# Minibinder mutations against a 2'-5' RNA ligase

An arginine in the N-terminal loop marks the site on the target, a 2'-5' RNA ligase from Alphaproteobacteria, and further arginines lie on nearby strands and loops. All structures and binding effects here are model predictions, not experimental findings.

Target sequence: MITVRPTDRLFFAVRPDAEAVEAICSARRKLCEKAGLSGPEVPPEHLHVTLWRVADYVVPPTSEDIDAIVRQAGTVEMPPFRLSFRCAKSVSRGALVLSAGRGCTDLERLSSRLRDALTSPDAERKHAFRPHMTLMRSETILPERRLKAIAWTVREIVLVHSLLGKATHRPVGRLPLRTRQLPLPGFDF

Starting binder, 84 residues: MYKFIERLGDKLVYAILSNEELVLSINYDPEEKALIIHAIDPFGEKKYIFKKGDNIEELVDKIYLEIGGDEEMLDELRKVLKEV

Here is the predicted structure of the unmutated complex.
Amino acid sequence: MITVRPTDRLFFAVRPDAEAVEAICSARRKLCEKAGLSGPEVPPEHLHVTLWRVADYVVPPTSEDIDAIVRQAGTVEMPPFRLSFRCAKSVSRGALVLSAGRGCTDLERLSSRLRDALTSPDAERKHAFRPHMTLMRSETILPERRLKAIAWTVREIVLVHSLLGKATHRPVGRLPLRTRQLPLPGFDF
Amino acid sequence: MYKFIERLGDKLVYAILSNEELVLSINYDPEEKALIIHAIDPFGEKKYIFKKGDNIEELVDKIYLEIGGDEEMLDELRKVLKEV
Repeated sequence: MITVRPTDRLFFAVRPDAEAVEAICSARRKLCEKAGLSGPEVPPEHLHVTLWRVADYVVPPTSEDIDAIVRQAGTVEMPPFRLSFRCAKSVSRGALVLSAGRGCTDLERLSSRLRDALTSPDAERKHAFRPHMTLMRSETILPERRLKAIAWTVREIVLVHSLLGKATHRPVGRLPLRTRQLPLPGFDF
Repeated sequence: MYKFIERLGDKLVYAILSNEELVLSINYDPEEKALIIHAIDPFGEKKYIFKKGDNIEELVDKIYLEIGGDEEMLDELRKVLKEV
């Protein structure tokens, strides 16, 4: 029998900076101690918020596929912005996440701009974007609770090549967020 | 959610259901006369087997308990399981 199975995923994400990673790991540790949570944890280097899932592949994407995706995403304009997470909860019996609670308008806008840049304008779409960061798998259901805010400035997005089922994330493109500003006389930027 | 279903005539060959957190890859094994389901998430992969006559809700509940999945994905899984 020939098994058909997706092996690769490409997705755009924002990743926490070093201080935010430390705060996230500390908060997760405290939650596990306080609520008796156990289960596999997302490694610090894999912590992220998915902006847009480009595709799942049954045949690995080529470097040309990746280059085209990065080029199209490069048309997105968005200044850097502050991102903050204040809540933790289980979103299913398999996942504990950080969530923003109420709106992350800039992140939602960024996600929508990426979708628009990477998909046909004729495609009908509902864009239900609920930003979150998966922390770990846990059988114990944690009801929503507030945390000390974990925040960082989002200055870039990353195209991640994930090997599905193998806990492997490869950054294959980095795109800085840009402030839109006209050149002034005597300045180049 | 992404959904792809491949059939030969009326018979299911494979289905792929995926979202940000979970991929369900479902293949019909003619030797075992069963659907072989691979559930793939950030932490690894689990395998499930579904044969004609098995309880659909029992399997869906087991997948939800052990892995997860939202209502839309689990509803689509139910539809696929009915094709056995």

Each variant is made from the best design so far, called the reference, and compared with it. Mutated residues belong to the binder, and the residues they contact belong to the target.

## 1. S25->D, N27->F, L65->K

On strand 3, S25 and N27 hydrogen-bond to the target's V4 backbone and rest against R5 and T3, respectively. L65, on helix 1, lies against R93. This variant is predicted to bind far less tightly than the reference. It finds no reliable pose. Disturbed bonds to V4 or a lysine facing R93 could be responsible.

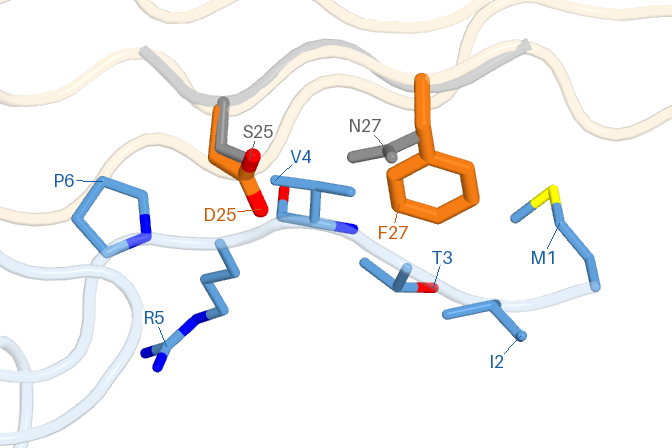
N27->F and S25->D near target T3, V4 and R5, overlaid on the earlier pose, with old side chains gray, new ones orange and target residues blue. Throughout, dashed lines are the polar contacts of just the one model drawn; the description keeps to bonds found in a majority of the models.

## 2. N19->F, E20->Q, V23->F, I67->F

N19 and loop residue E20 make backbone hydrogen bonds with R9, and E20 also bonds to T50. V23 sits against P6, while I67 grazes G94 and R137. With these mutations in place, the binder greatly underperforms the reference in prediction. Its placement is uncertain, and the three added rings may crowd the interface.

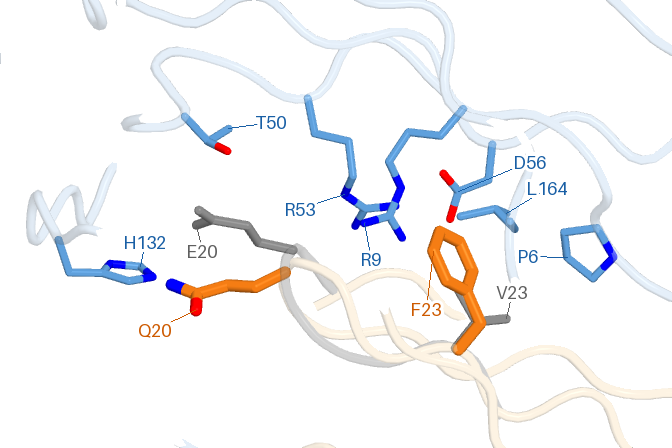
E20->Q and V23->F near target P6, R9 and T50, overlaid on the earlier pose.

## 3. E20->D, N27->H, Y28->F

E20 holds R9 and T50, N27 meets T3 and V4, and neighboring Y28 brushes the target's M1. Modelling places this variant far below the reference. No convincing complex forms. Aspartate keeps the charge but may fall short of T50, though the other mutations could matter as much.

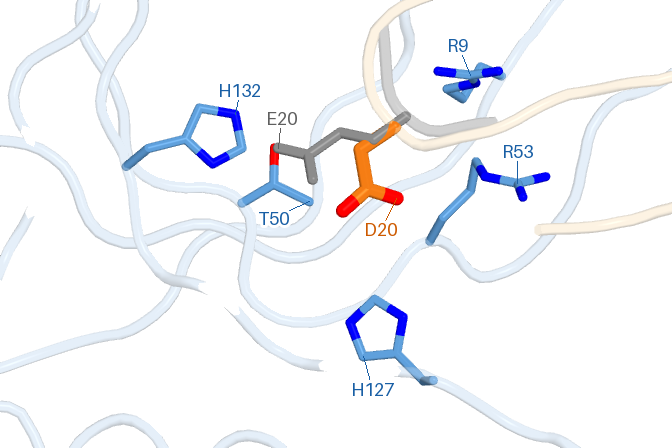
E20->D near target R9, T50 and H132.

## 4. N19->L, E20->K, N27->T

N19 and E20 bond to R9 through the backbone, and N27 bonds to V4. When you put these mutations into the binder, predicted affinity falls sharply. The pose is unresolved. Lysine brings positive charge toward R9, one plausible cause among the three changes.

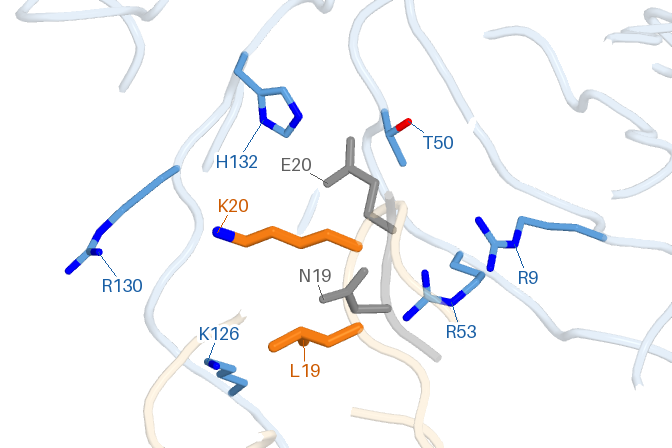
E20->K and N19->L near target R9, T50 and R53.

## 5. S18->D, E20->S, D41->S, F43->Y

S18, on strand 2, hydrogen-bonds to R53 and D56, and E20 to T50. D41, on strand 4, forms a salt bridge with R137. Loop residue F43 nestles among P40, E41, V42, M136 and R137. Computed binding trails the reference by a wide margin. With no dependable pose and several contact points altered, the cause cannot be assigned.

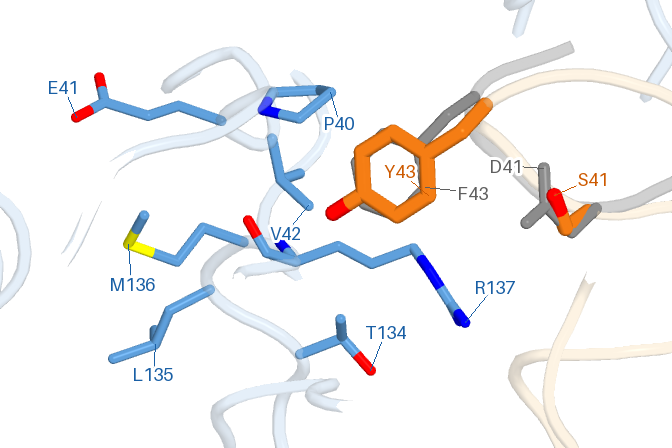
F43->Y and D41->S near target P40, V42, M136 and R137.

## 6. S25->D

S25 bonds to the V4 backbone and lies against R5. With this mutation alone, the binder is expected to bind much less strongly. It has no settled pose. Although R5 might seem to invite an acid, a larger, charged group probably fits poorly so close to the target's backbone. This could also account for variant 1.

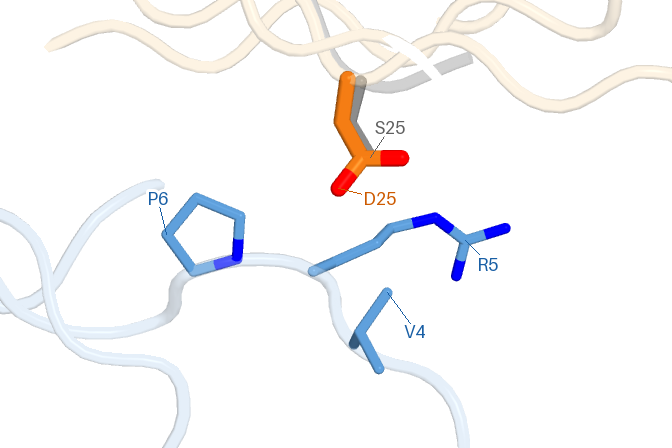
S25->D beside target V4, R5 and P6.

## 7. M1->K, E21->A, E45->I, G69->L

The binder's M1 grazes R53, and G69 grazes S92. E21 hydrogen-bonds to H132, and E45, on strand 5, pairs with R5. The variant is predicted to bind far less tightly than the reference. It does not dock reliably, perhaps because two acids are removed from a basic site.

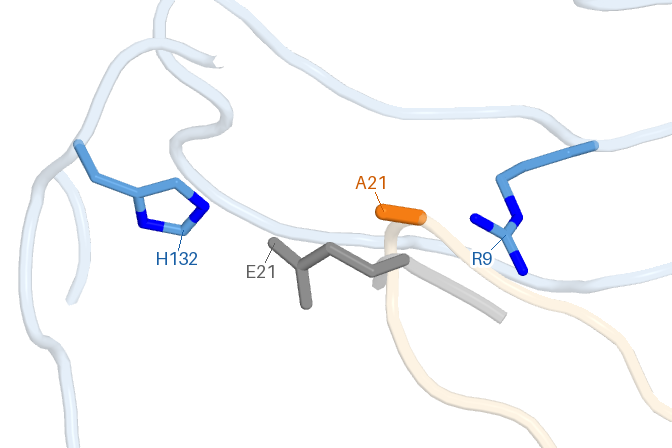
E21->A near target R9 and H132, overlaid on the earlier pose.

## 8. D41->N

D41 forms the salt bridge with R137. With D41->N in place, the binder outperforms the reference in prediction and replaces it. N41 only brushes R137 and G165, and L65 loses its packing against R93. These contacts do not explain the gain. Possibly the salt bridge did not repay the cost of stripping water from the aspartate.

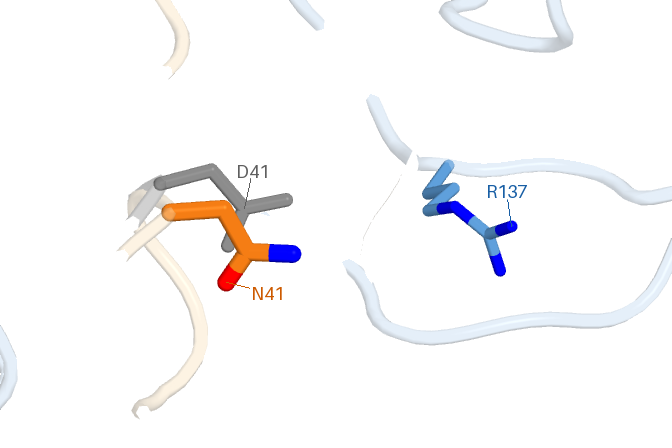
D41->N beside target R137.

## 9. S18->T, E20->S, E45->R

S18 bonds to R53 and D56, E20 to T50, and E45 pairs with R5. Modelling puts this variant far below the reference. No trustworthy pose emerges. An arginine at 45 would likely repel R5, and the other two mutations may disturb hydrogen bonds.

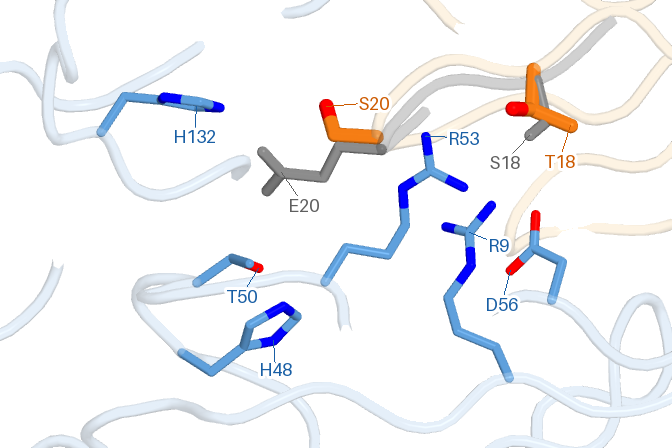
E20->S and S18->T near target T50, R53 and D56, overlaid on the earlier pose.

## 10. E45->M, Y64->M, E66->N

E45 pairs with R5. On helix 1, Y64 lies against R93 and E66 skims R137. When you introduce these mutations, predicted affinity drops steeply. The binder's position is undetermined. The variant gives up both an ion pair and a ring against an arginine, and either could matter.

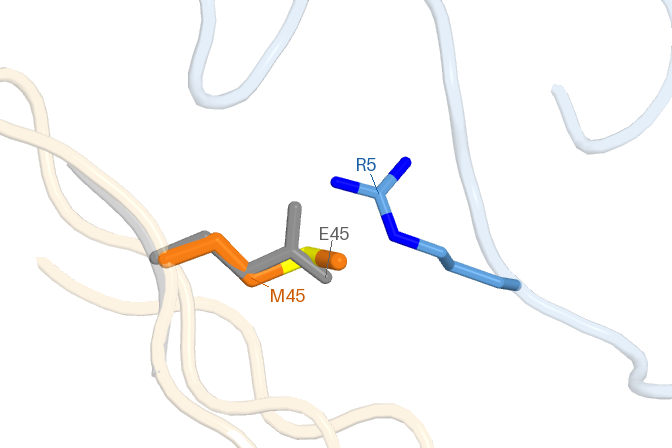
E45->M beside target R5, overlaid on the earlier pose.

## 11. H38->Q

H38, on strand 4, lightly contacts T3 and R5. Computed binding by this variant trails that of the reference, which stays. Q38 makes the same faint contacts, so they offer no explanation.

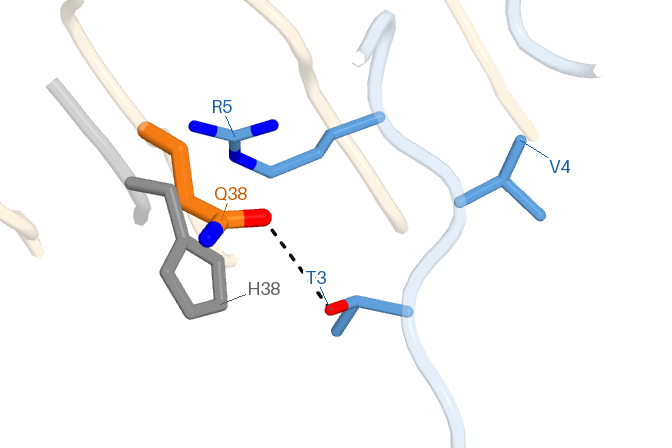
H38->Q near target T3, V4 and R5.

## 12. L22->A, P42->Q, I67->V

L22, on strand 3, has no lasting target contact. Loop residue P42 grazes A167, and I67 makes a backbone hydrogen bond with R137. Edited this way, the binder is expected to bind more strongly, and it becomes the reference. A22 brushes R9, Q42 brushes V42, T134 and A167, and V67 only skims R137. N27 stops packing against V4. Such light contacts leave the gain unexplained, and no one mutation can be credited.

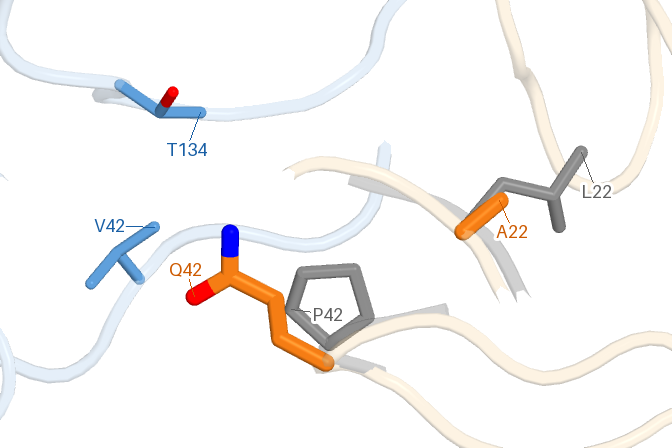
P42->Q and L22->A with target V42 and T134.

## 13. Y14->L, S25->D, N27->V

Y14, on strand 2, rests on V4, while S25 and N27 bond to the V4 backbone. The variant is predicted to bind far less tightly than the reference. L14 and V27 lose steady contact, and D25 keeps only its packing against R5. Binder V13 and I16 now meet V4, and D61 pairs with R93, but S18 loses bonds to R53 and D56, and E20 loses one to H132. Loosening the hold on the N-terminal loop seems to shift the wider interface.

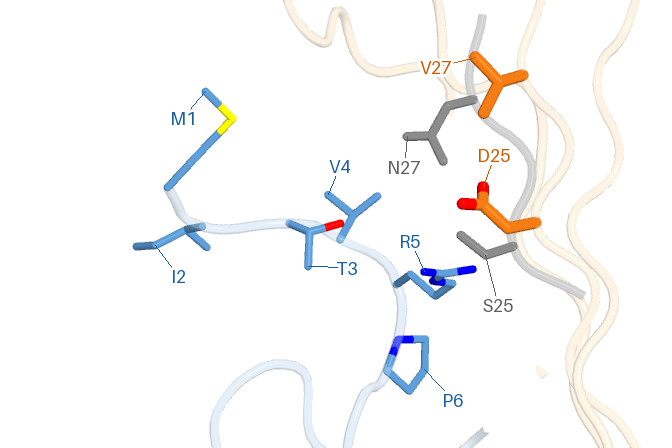
S25->D and N27->V near target T3, V4 and R5.

## 14. I16->L, S18->D, Y28->L

I16 lies against P6, S18 bonds to R53 and D56, and Y28 grazes the target's M1. With these mutations, the modelled binder greatly underperforms the reference. L16 and L28 keep similar contacts. D18 gains a salt bridge with R53 but sits close to D56, and that repulsion may outweigh the gain. Contacts from E20 to H132, N27 to T3 and D29 to M1 also disappear.

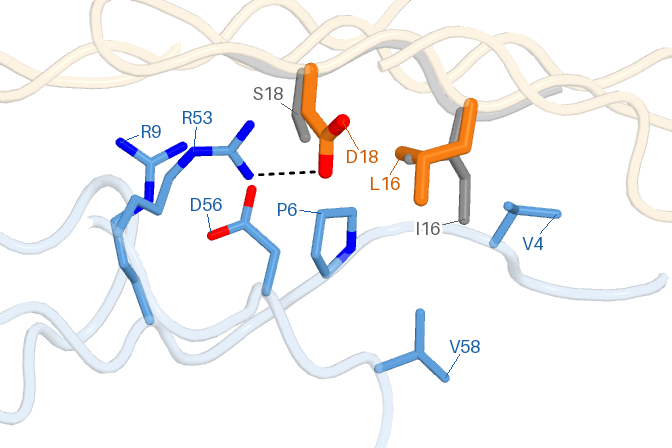
S18->D and I16->L near target P6, R53 and D56.

## 15. E6->K, V13->T, S25->A, H38->Q

E6 and V13, on strands 1 and 2, have no lasting target contact. S25 bonds to V4 and lies against R5, and H38 grazes T3. Modelling places this variant above the reference, and it is carried forward. K6 and T13 stay clear of the target. A25 still meets R5 without the hydrogen bond, suggesting that a small, uncharged side chain matters more than a hydroxyl. Q38 now bonds to T3 and rests against R5. Since H38->Q alone fared worse, any benefit from it probably depends on the surrounding mutations.

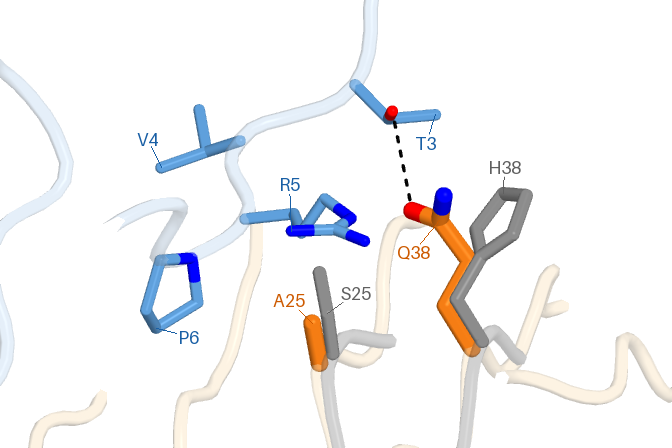
S25->A and H38->Q near target T3, V4 and R5.

## 16. Y14->H, I16->V, F43->S, E45->T

Y14 and I16 cover V4 and P6, F43 sits in the patch around V42 and M136, and E45 pairs with R5. When you make these mutations, predicted affinity falls sharply. No credible pose remains, plausibly because much nonpolar surface is lost along with the salt bridge.

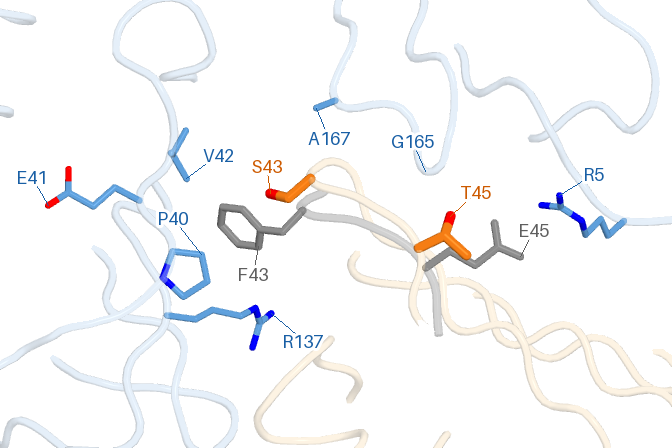
F43->S and E45->T near target R5, P40, V42 and R137.

## 17. N41->M

N41 lightly contacts R137 and G165. Computed binding by this variant falls far behind the reference. M41 brushes only G165, and although N27 regains packing against V4, L65 loses a backbone hydrogen bond with R137. The long, nonpolar side chain may disturb how R137 sits against helix 1.

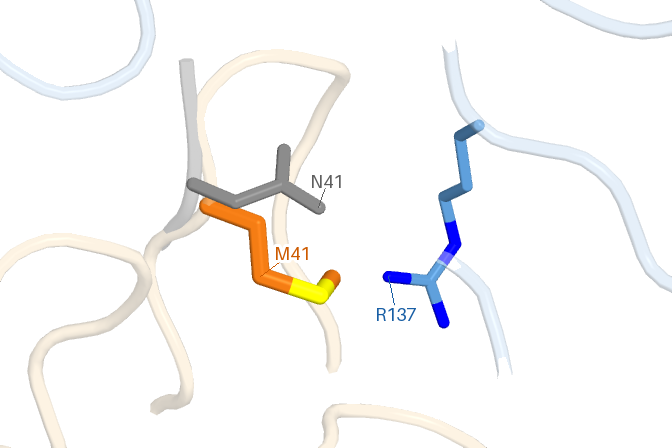
N41->M beside target R137.

## What the predictions favor

Variant 15 is the best design, with a confidently modelled interface and far better predicted binding than the start. It carries D41->N from variant 8, L22->A, P42->Q and I67->V from variant 12, and E6->K, V13->T, S25->A and H38->Q.

Final binder: MYKFIKRLGDKLTYAILSNEEAVLAINYDPEEKALIIQAINQFGEKKYIFKKGDNIEELVDKIYLEVGGDEEMLDELRKVLKEV

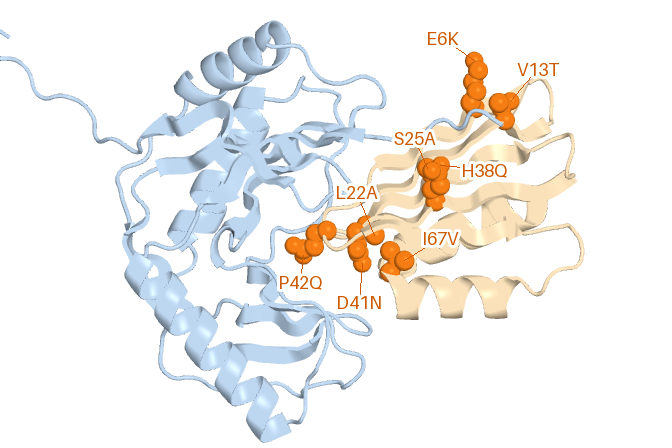
The final complex, with the target pale blue, the binder pale orange and side chains that differ from the start as orange spheres.

Along the target's N-terminal loop, the predictions favor nonpolar cover for V4 and P6 from binder Y14, I16 and V23, a hydrogen bond from N27 to the V4 backbone, and an acid at 45 facing R5. Position 25 suits a small, neutral residue. Q38 and I40 also flank R5.

On the target's strands, they favor a small, neutral hydrogen-bonding residue at binder position 18, between R53 and D56, and a glutamate at 20 reaching T50 and H132. F43 supplies a ring for the patch around V42 and M136, while Y64 and L65 cover R93. Near R137, position 41 does best with a compact, neutral amide, and helix 1 contributes backbone hydrogen bonds. Apart from positions 25, 38 and 41, these preferences rest on modelled contacts and combined mutations, so they are less certain.

The predictions argue against aspartate at 25, probably also at 18, and methionine at 41. A nearby target arginine is not enough reason to add an acid, since the backbone and charges around it must also accommodate one.